Engineer: The target is a RecA/RadA recombinase: MSENTHSFGDPEGHAPAAPLPGEIGGTDDVRDLAEVPAVEVISRAAVMLMSSAAEKLSLSHDDPYSSPHFDLDEARRIITALAGLITSSIEWLGPHAGPMREGLQALQRAFRESSAHPDEPGQGPGEKYTGPVY

The starting nanobody is: DVQLVESGGGLVQAGGSLRLSCAASGFTFSTSWMYWGRQAPGKGREWVSDIDSDGDPDYYASSVKGRFTISRDNAKNTLYLQMNNLKPEDTALYYCVKLVWIRGQLLFVWGQGTQVTVSS

Structure prediction before any mutation:
Amino acid sequence: MSENTHSFGDPEGHAPAAPLPGEIGGTDDVRDLAEVPAVEVISRAAVMLMSSAAEKLSLSHDDPYSSPHFDLDEARRIITALAGLITSSIEWLGPHAGPMREGLQALQRAFRESSAHPDEPGQGPGEKYTGPVY
Amino acid sequence: DVQLVESGGGLVQAGGSLRLSCAASGFTFSTSWMYWGRQAPGKGREWVSDIDSDGDPDYYASSVKGRFTISRDNAKNTLYLQMNNLKPEDTALYYCVKLVWIRGQLLFVWGQGTQVTVSS
Repeated sequence: MSENTHSFGDPEGHAPAAPLPGEIGGTDDVRDLAEVPAVEVISRAAVMLMSSAAEKLSLSHDDPYSSPHFDLDEARRIITALAGLITSSIEWLGPHAGPMREGLQALQRAFRESSAHPDEPGQGPGEKYTGPVY
Repeated sequence: DVQLVESGGGLVQAGGSLRLSCAASGFTFSTSWMYWGRQAPGKGREWVSDIDSDGDPDYYASSVKGRFTISRDNAKNTLYLQMNNLKPEDTALYYCVKLVWIRGQLLFVWGQGTQVTVSS
């Protein structure tokens, strides 16, 4: 896969995915951070947390047992922080809210599936913010 | 191997209606959220609507709320967008979109799109 398609930023220029070259602000390269809208900063942080949690759950590898970075304790910390970030900012996320909630939900389910003794519903990472994930 | 094939676009008079479809394959459609995006000429891409795996809509752009309805048929692996009371500003290439995991990242896969042209 050739990173395959495009780097898929949000059409509103403020995607939860990794920032596209040249789409962050300014006409050329990089916008001044002071000029970046808060929702865009929050979205970038959420994407970074999602990517890190995915690595800690070995979601980027064909064989999860071959991943050197699998770590459920770290994944729990990251998913908990991500859930708080998304929940506290949900009213400002607009069109980003759905993708961020889907991504968080997917990580919460993957965490449950990777646990030998899954938490009771409502007790898993971030579920104090989102409610139970089954 | 995600594949998203949009159809149902065309030329329509203002005030008219169109129903877009997206045939999806290469993933478990029934557990995935699905998204519609669009790109008007000379403008950036814009989210139009999304729907969770249970068929409950989550978002509509303010410019389309009340006129567009997102829906899905999990038995047919098909996503729909019913567009009523179309306006010239709805003229755009409409895309079906899926959130995927690629090498530890959540990214969007966009289909090739179907053109909607609304004449006044």

How does it sit?

Analyst: All structures and binding effects here are computed, not measured. Numbering is sequential along each chain. The binder's Trp33 and Tyr35 in CDR1 cover the target helix around Gly98 and Glu102. In CDR2, Asp58 forms a salt bridge with target Arg101, while Tyr59 joins framework Trp47 against target Pro95. From CDR3, Trp101 meets target Ala54, Leu59 and Leu107.

Engineer: With that as the reference, what do R103H and F108L do in CDR3?

Analyst: They are predicted to destabilize the complex. Binder Arg103 only grazes target Ser60, whereas Phe108 rests against target Phe8 and Pro99. Losing the aromatic ring may be the cost, but the variant has no reliable pose to confirm that.

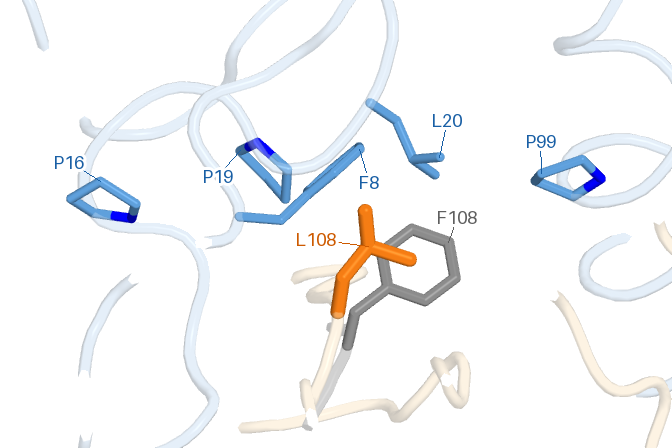
F108L, with the old side chain gray, the new one orange, and target residues including Phe8 and Pro99 blue. In every panel, a dashed line is a polar contact in that particular model; only those that persist from model to model count as bonds in the text.

Engineer: What about R103K and L107Q in the same loop?

Analyst: This pair is predicted to stabilize the complex and becomes the reference. Binder Lys103 still just brushes target Ser60, and neither residue at binder position 107 makes steady contact, so the contacts leave the gain unexplained.

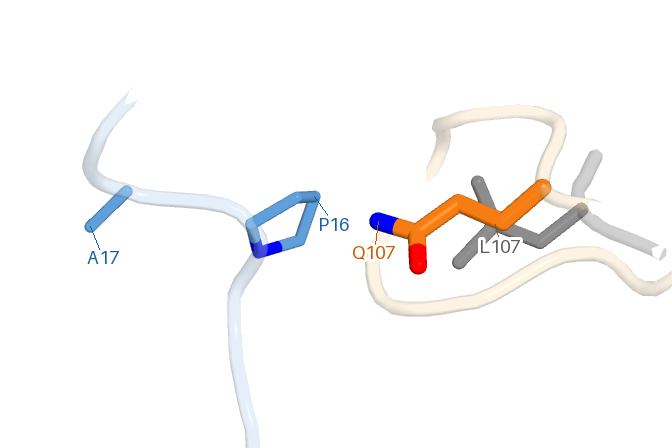
L107Q near target Pro16 and Ala17.

Engineer: And G104S, also in CDR3?

Analyst: It is predicted to stabilize the complex and is carried forward. The glycine hardly reaches the target, but serine hydrogen-bonds to target Ser51 through its backbone and to Glu55 through its hydroxyl. Binder Trp101 also gains contact with target Gly103. A small polar side chain seems to anchor the loop against this polar helix face.

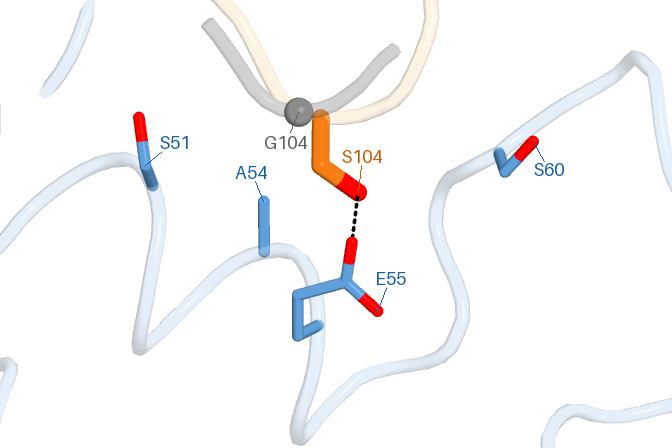
G104S beside target Ser51, Ala54 and Glu55.

Engineer: How do W33R in CDR1 and D58E in CDR2 fare?

Analyst: They are predicted to destabilize the complex greatly, leaving no dependable pose. In the reference, binder Trp33 lies across target Gly98, Arg101 and Glu102 and hydrogen-bonds to Gln105. Arginine probably fits poorly beside target Arg101, though D58E also alters that residue's salt-bridge partner.

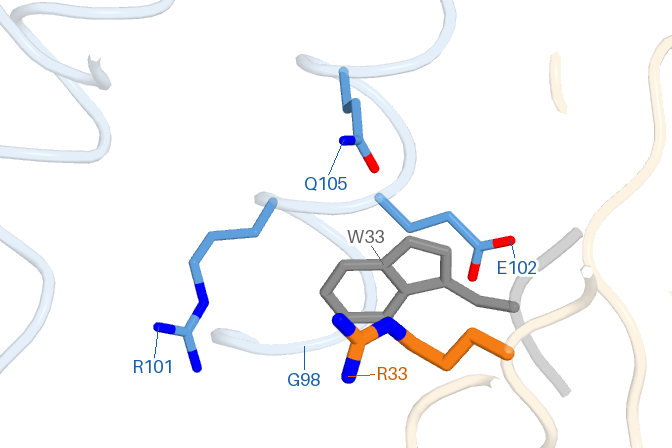
W33R against target Gly98, Arg101, Glu102 and Gln105.

Engineer: Suppose W33R comes with Q107S.

Analyst: Strong destabilization is predicted again, with the placement uncertain. Binder Gln107 touches target Thr5 and Ser7 in the current reference, so shortening it could contribute, but the shared suspect is the missing tryptophan.

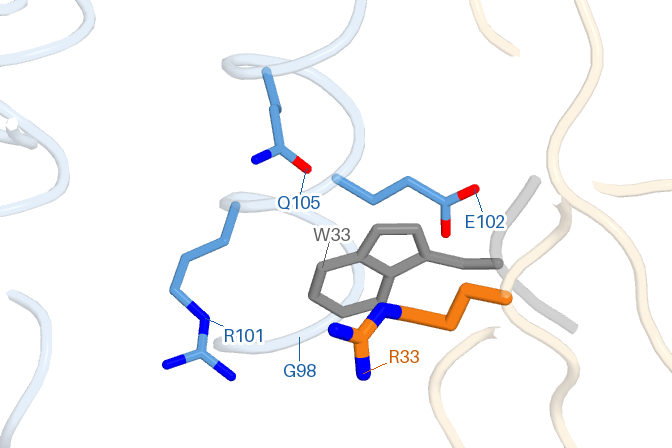
W33R near target Arg101 and Glu102.

Engineer: And W33N with Q107L?

Analyst: Together they are predicted to destabilize the complex severely, and no trustworthy pose emerges. Asparagine can donate a hydrogen bond, as tryptophan does, but likely covers too little of the helix. The leucine's share cannot be separated.

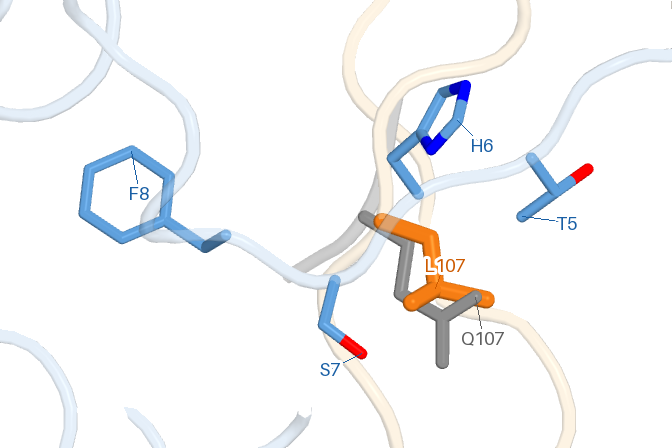
Q107L, laid onto the reference pose, near target Thr5 and Ser7.

Engineer: What happens with D50N and Y59F in CDR2?

Analyst: The prediction is a greatly destabilized complex. Binder Asp50 skims target Pro95, Gly98 and Pro99, and Tyr59 lies against target Gly94 and Pro95. Both mutations roughly preserve shape, suggesting that the charge or the hydroxyl matters, but the new pose is too uncertain to interpret.

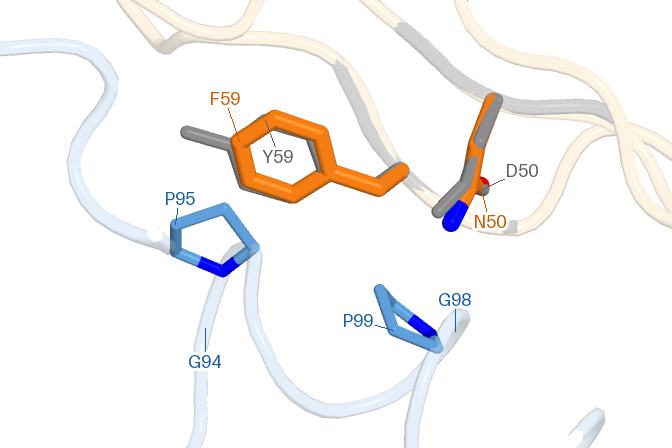
D50N and Y59F, overlaid on the reference pose, with target Gly94, Pro95 and Gly98.

Engineer: What does Q107E do alone?

Analyst: It is predicted to leave stability about unchanged, so the reference stays. Glutamate gives up the glutamine's contacts with target Thr5 and Ser7, which suggests they contribute little.

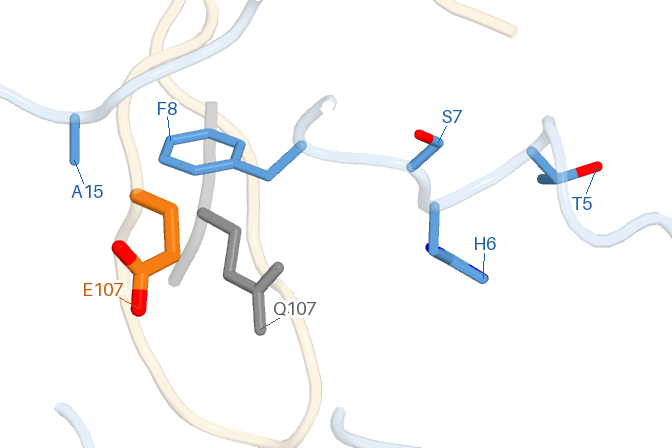
Q107E near target Thr5, Ser7 and Phe8.

Engineer: How about W101I and F108N in CDR3?

Analyst: They are predicted to destabilize the complex sharply, with no credible pose. Binder Trp101 sits among target Met50, Ala54, Gly103 and Leu107, while Phe108 covers target Phe8 and Pro99. Smaller residues probably leave these nonpolar surfaces exposed, though neither mutation is isolated.

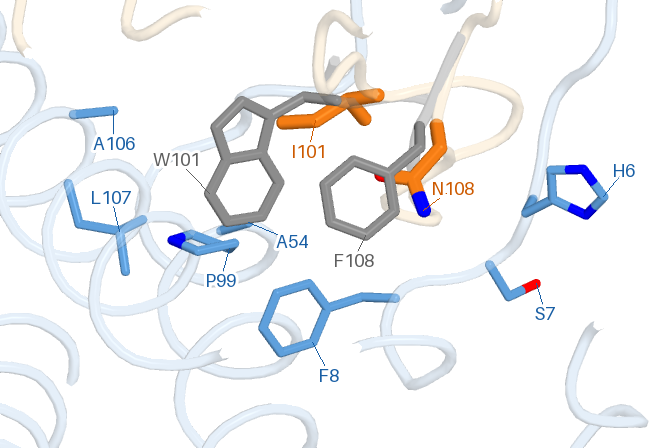
W101I and F108N, laid onto the reference pose, with target Phe8, Ala54, Pro99 and Leu107.

Engineer: And D58E with S104G?

Analyst: This trial is predicted to destabilize the complex. Binder Glu58 keeps the salt bridge to target Arg101, but Gly104 loses the hydrogen bonds to target Ser51 and Glu55. That mirrors the G104S trial, making the serine's removal the likelier cause.

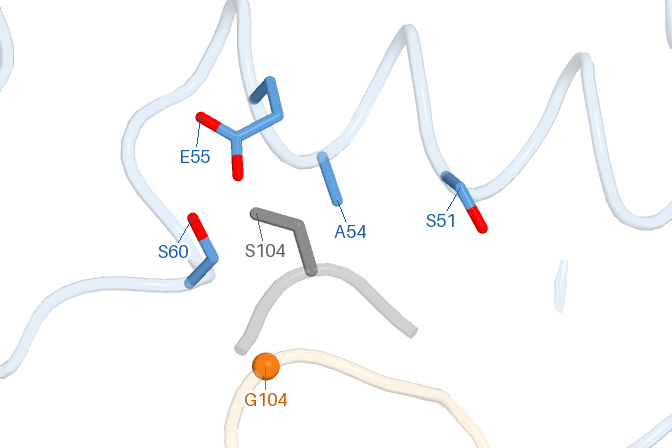
S104G beside target Ser51 and Glu55.

Engineer: What if D58E accompanies W33S?

Analyst: That is predicted to destabilize the complex heavily, and the binder cannot be placed reliably. Since glutamate can preserve the salt bridge, the probable problem is that serine cannot span target Gly98 to Gln105 as the ring does.

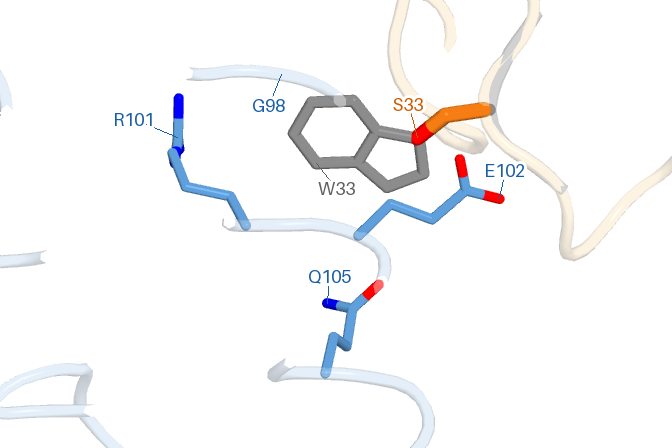
W33S, overlaid on the reference pose, facing target Gly98 and Gln105.

Engineer: And W33N by itself?

Analyst: Alone, it is predicted to destabilize the complex greatly, again without a settled pose. This isolates binder Trp33, and its broad contact with the helix plausibly explains why every variant replacing it fares so badly.

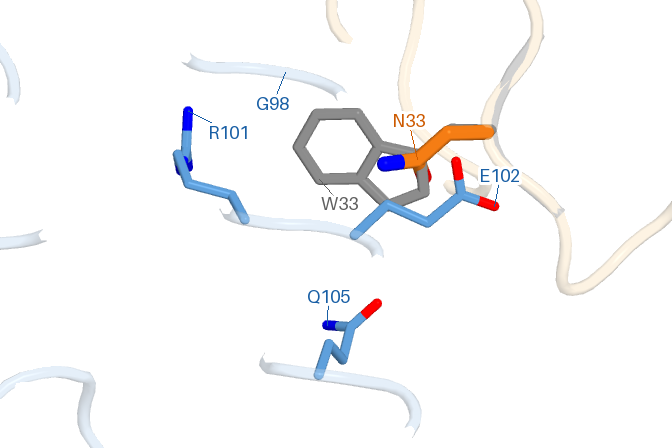
W33N, laid onto the reference pose, near target Arg101 and Glu102.

Engineer: What comes of L99Y and K103E in CDR3?

Analyst: They are predicted to destabilize the complex strongly. Binder Tyr99 keeps the leucine's contact with target Pro99 but loses Glu102, and binder position 103 drifts from target Glu55 and Ser60 to graze His61. The pose shifts, taking binder Leu106 and Phe108 off target Phe8. Either extra bulk or a negative charge near target Glu55 could be responsible.

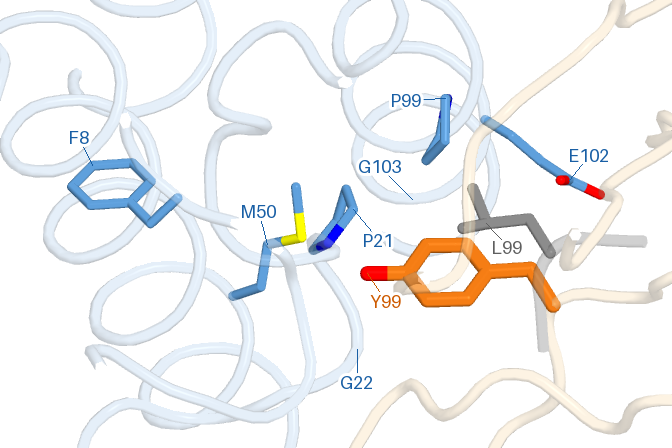
L99Y near target Pro99 and Glu102.

Engineer: How do S32N in CDR1 and L106P in CDR3 compare?

Analyst: They are predicted to stabilize the complex greatly, giving a new reference. Binder Asn32, like the serine, only brushes target Glu102. Binder Pro106 trades the leucine's contact with target Phe8 for Met50 and Ser51. In the shifted pose, the backbones of binder Trp101 and Lys103 hydrogen-bond to target His61 and Ser60 respectively, although binder Ser104 loses its bond to target Ser51. Proline may hold the loop in a favorable shape, but the credit belongs to the pair.

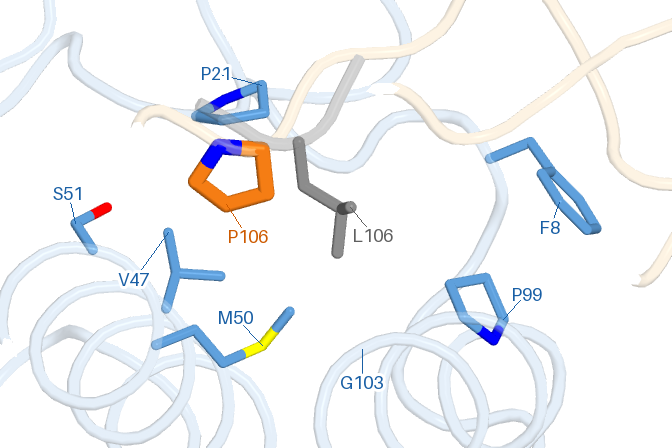
L106P with target Phe8, Met50 and Ser51.

Engineer: What about D58R and K103L?

Analyst: A large destabilization is predicted. Binder Arg58 loses the salt bridge, as expected for a like charge facing target Arg101. Binder Leu103 gives up the lysine's contacts with target Ser60 and Tyr65, and the pose moves, breaking CDR3 hydrogen bonds to target Ala54, Leu59 and His61. Both mutations may contribute.

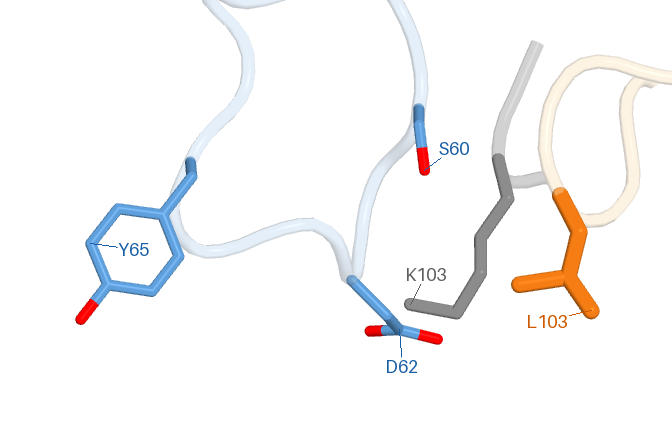
K103L near target Ser60, Asp62 and Tyr65.

Engineer: And K98N, at the base of CDR3?

Analyst: It is predicted to destabilize the complex severely. Neither residue contacts the target steadily, yet the pose shifts and binder Trp101 loses contacts with target Leu59 and His61. The lysine may support the loop's shape from within.

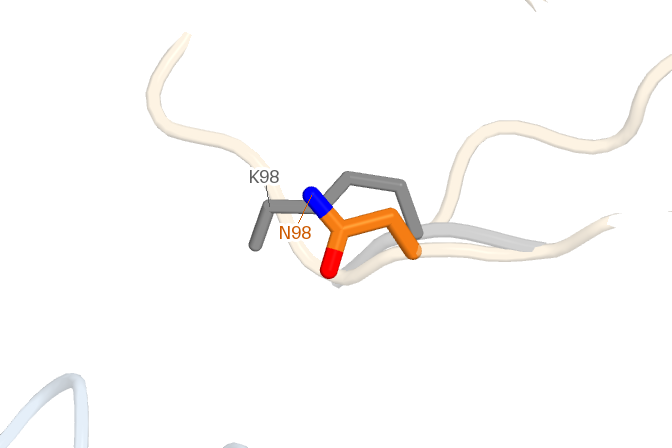
K98N, with the old binder laid onto the new pose and no target residue close enough to draw.

Engineer: What do D50M and K103I do?

Analyst: They are predicted to destabilize the complex greatly, with no reliable pose. Methionine may crowd target Pro95, Gly98 and Pro99, which the aspartate only skims, while isoleucine may disturb the contacts with target Ser60 and Tyr65.

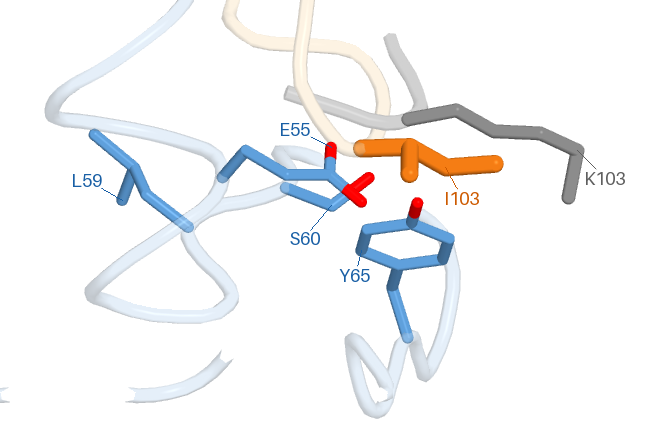
K103I, overlaid on the reference pose, near target Ser60 and Tyr65.

Engineer: Which design ranks best overall?

Analyst: The one carrying S32N, R103K, G104S, L106P and L107Q. It has a confidently modelled interface and is predicted to form a far more stable complex than the start: DVQLVESGGGLVQAGGSLRLSCAASGFTFSTNWMYWGRQAPGKGREWVSDIDSDGDPDYYASSVKGRFTISRDNAKNTLYLQMNNLKPEDTALYYCVKLVWIKSQPQFVWGQGTQVTVSS

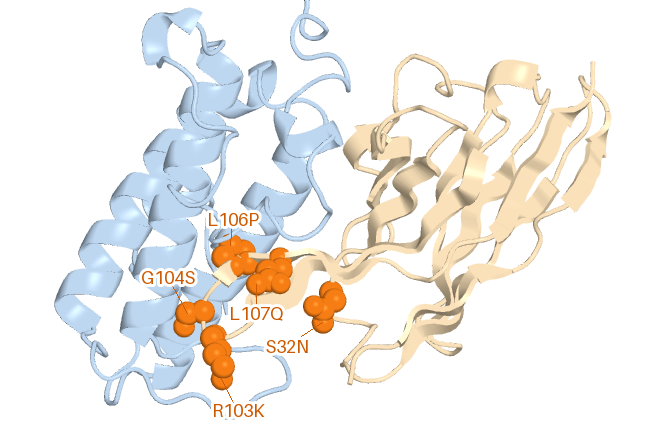
The final complex, with the target pale blue, the binder pale orange and the mutated side chains as orange spheres.

Engineer: So what does this target want from a binder?

Analyst: The predictions favor large aromatic anchors: binder Trp33, beside Tyr35, on the target helix around Glu102, and binder Trp101 against target Met50, Ala54 and Leu107. They also favor an acid at binder position 58 opposite target Arg101, and a small hydrogen-bonding residue at 104 facing target Glu55. CDR3 does best following the target loop from Leu59 to His61, in a design with binder Lys98, Lys103 and Pro106.

They argue against replacing binder Trp33, or assuming that Lys98 is dispensable because it lacks contacts. Less certainly, since these mutations come in pairs, they disfavor shrinking binder Trp101 or Phe108, altering Asp50, or reversing the charge at 58 or 103.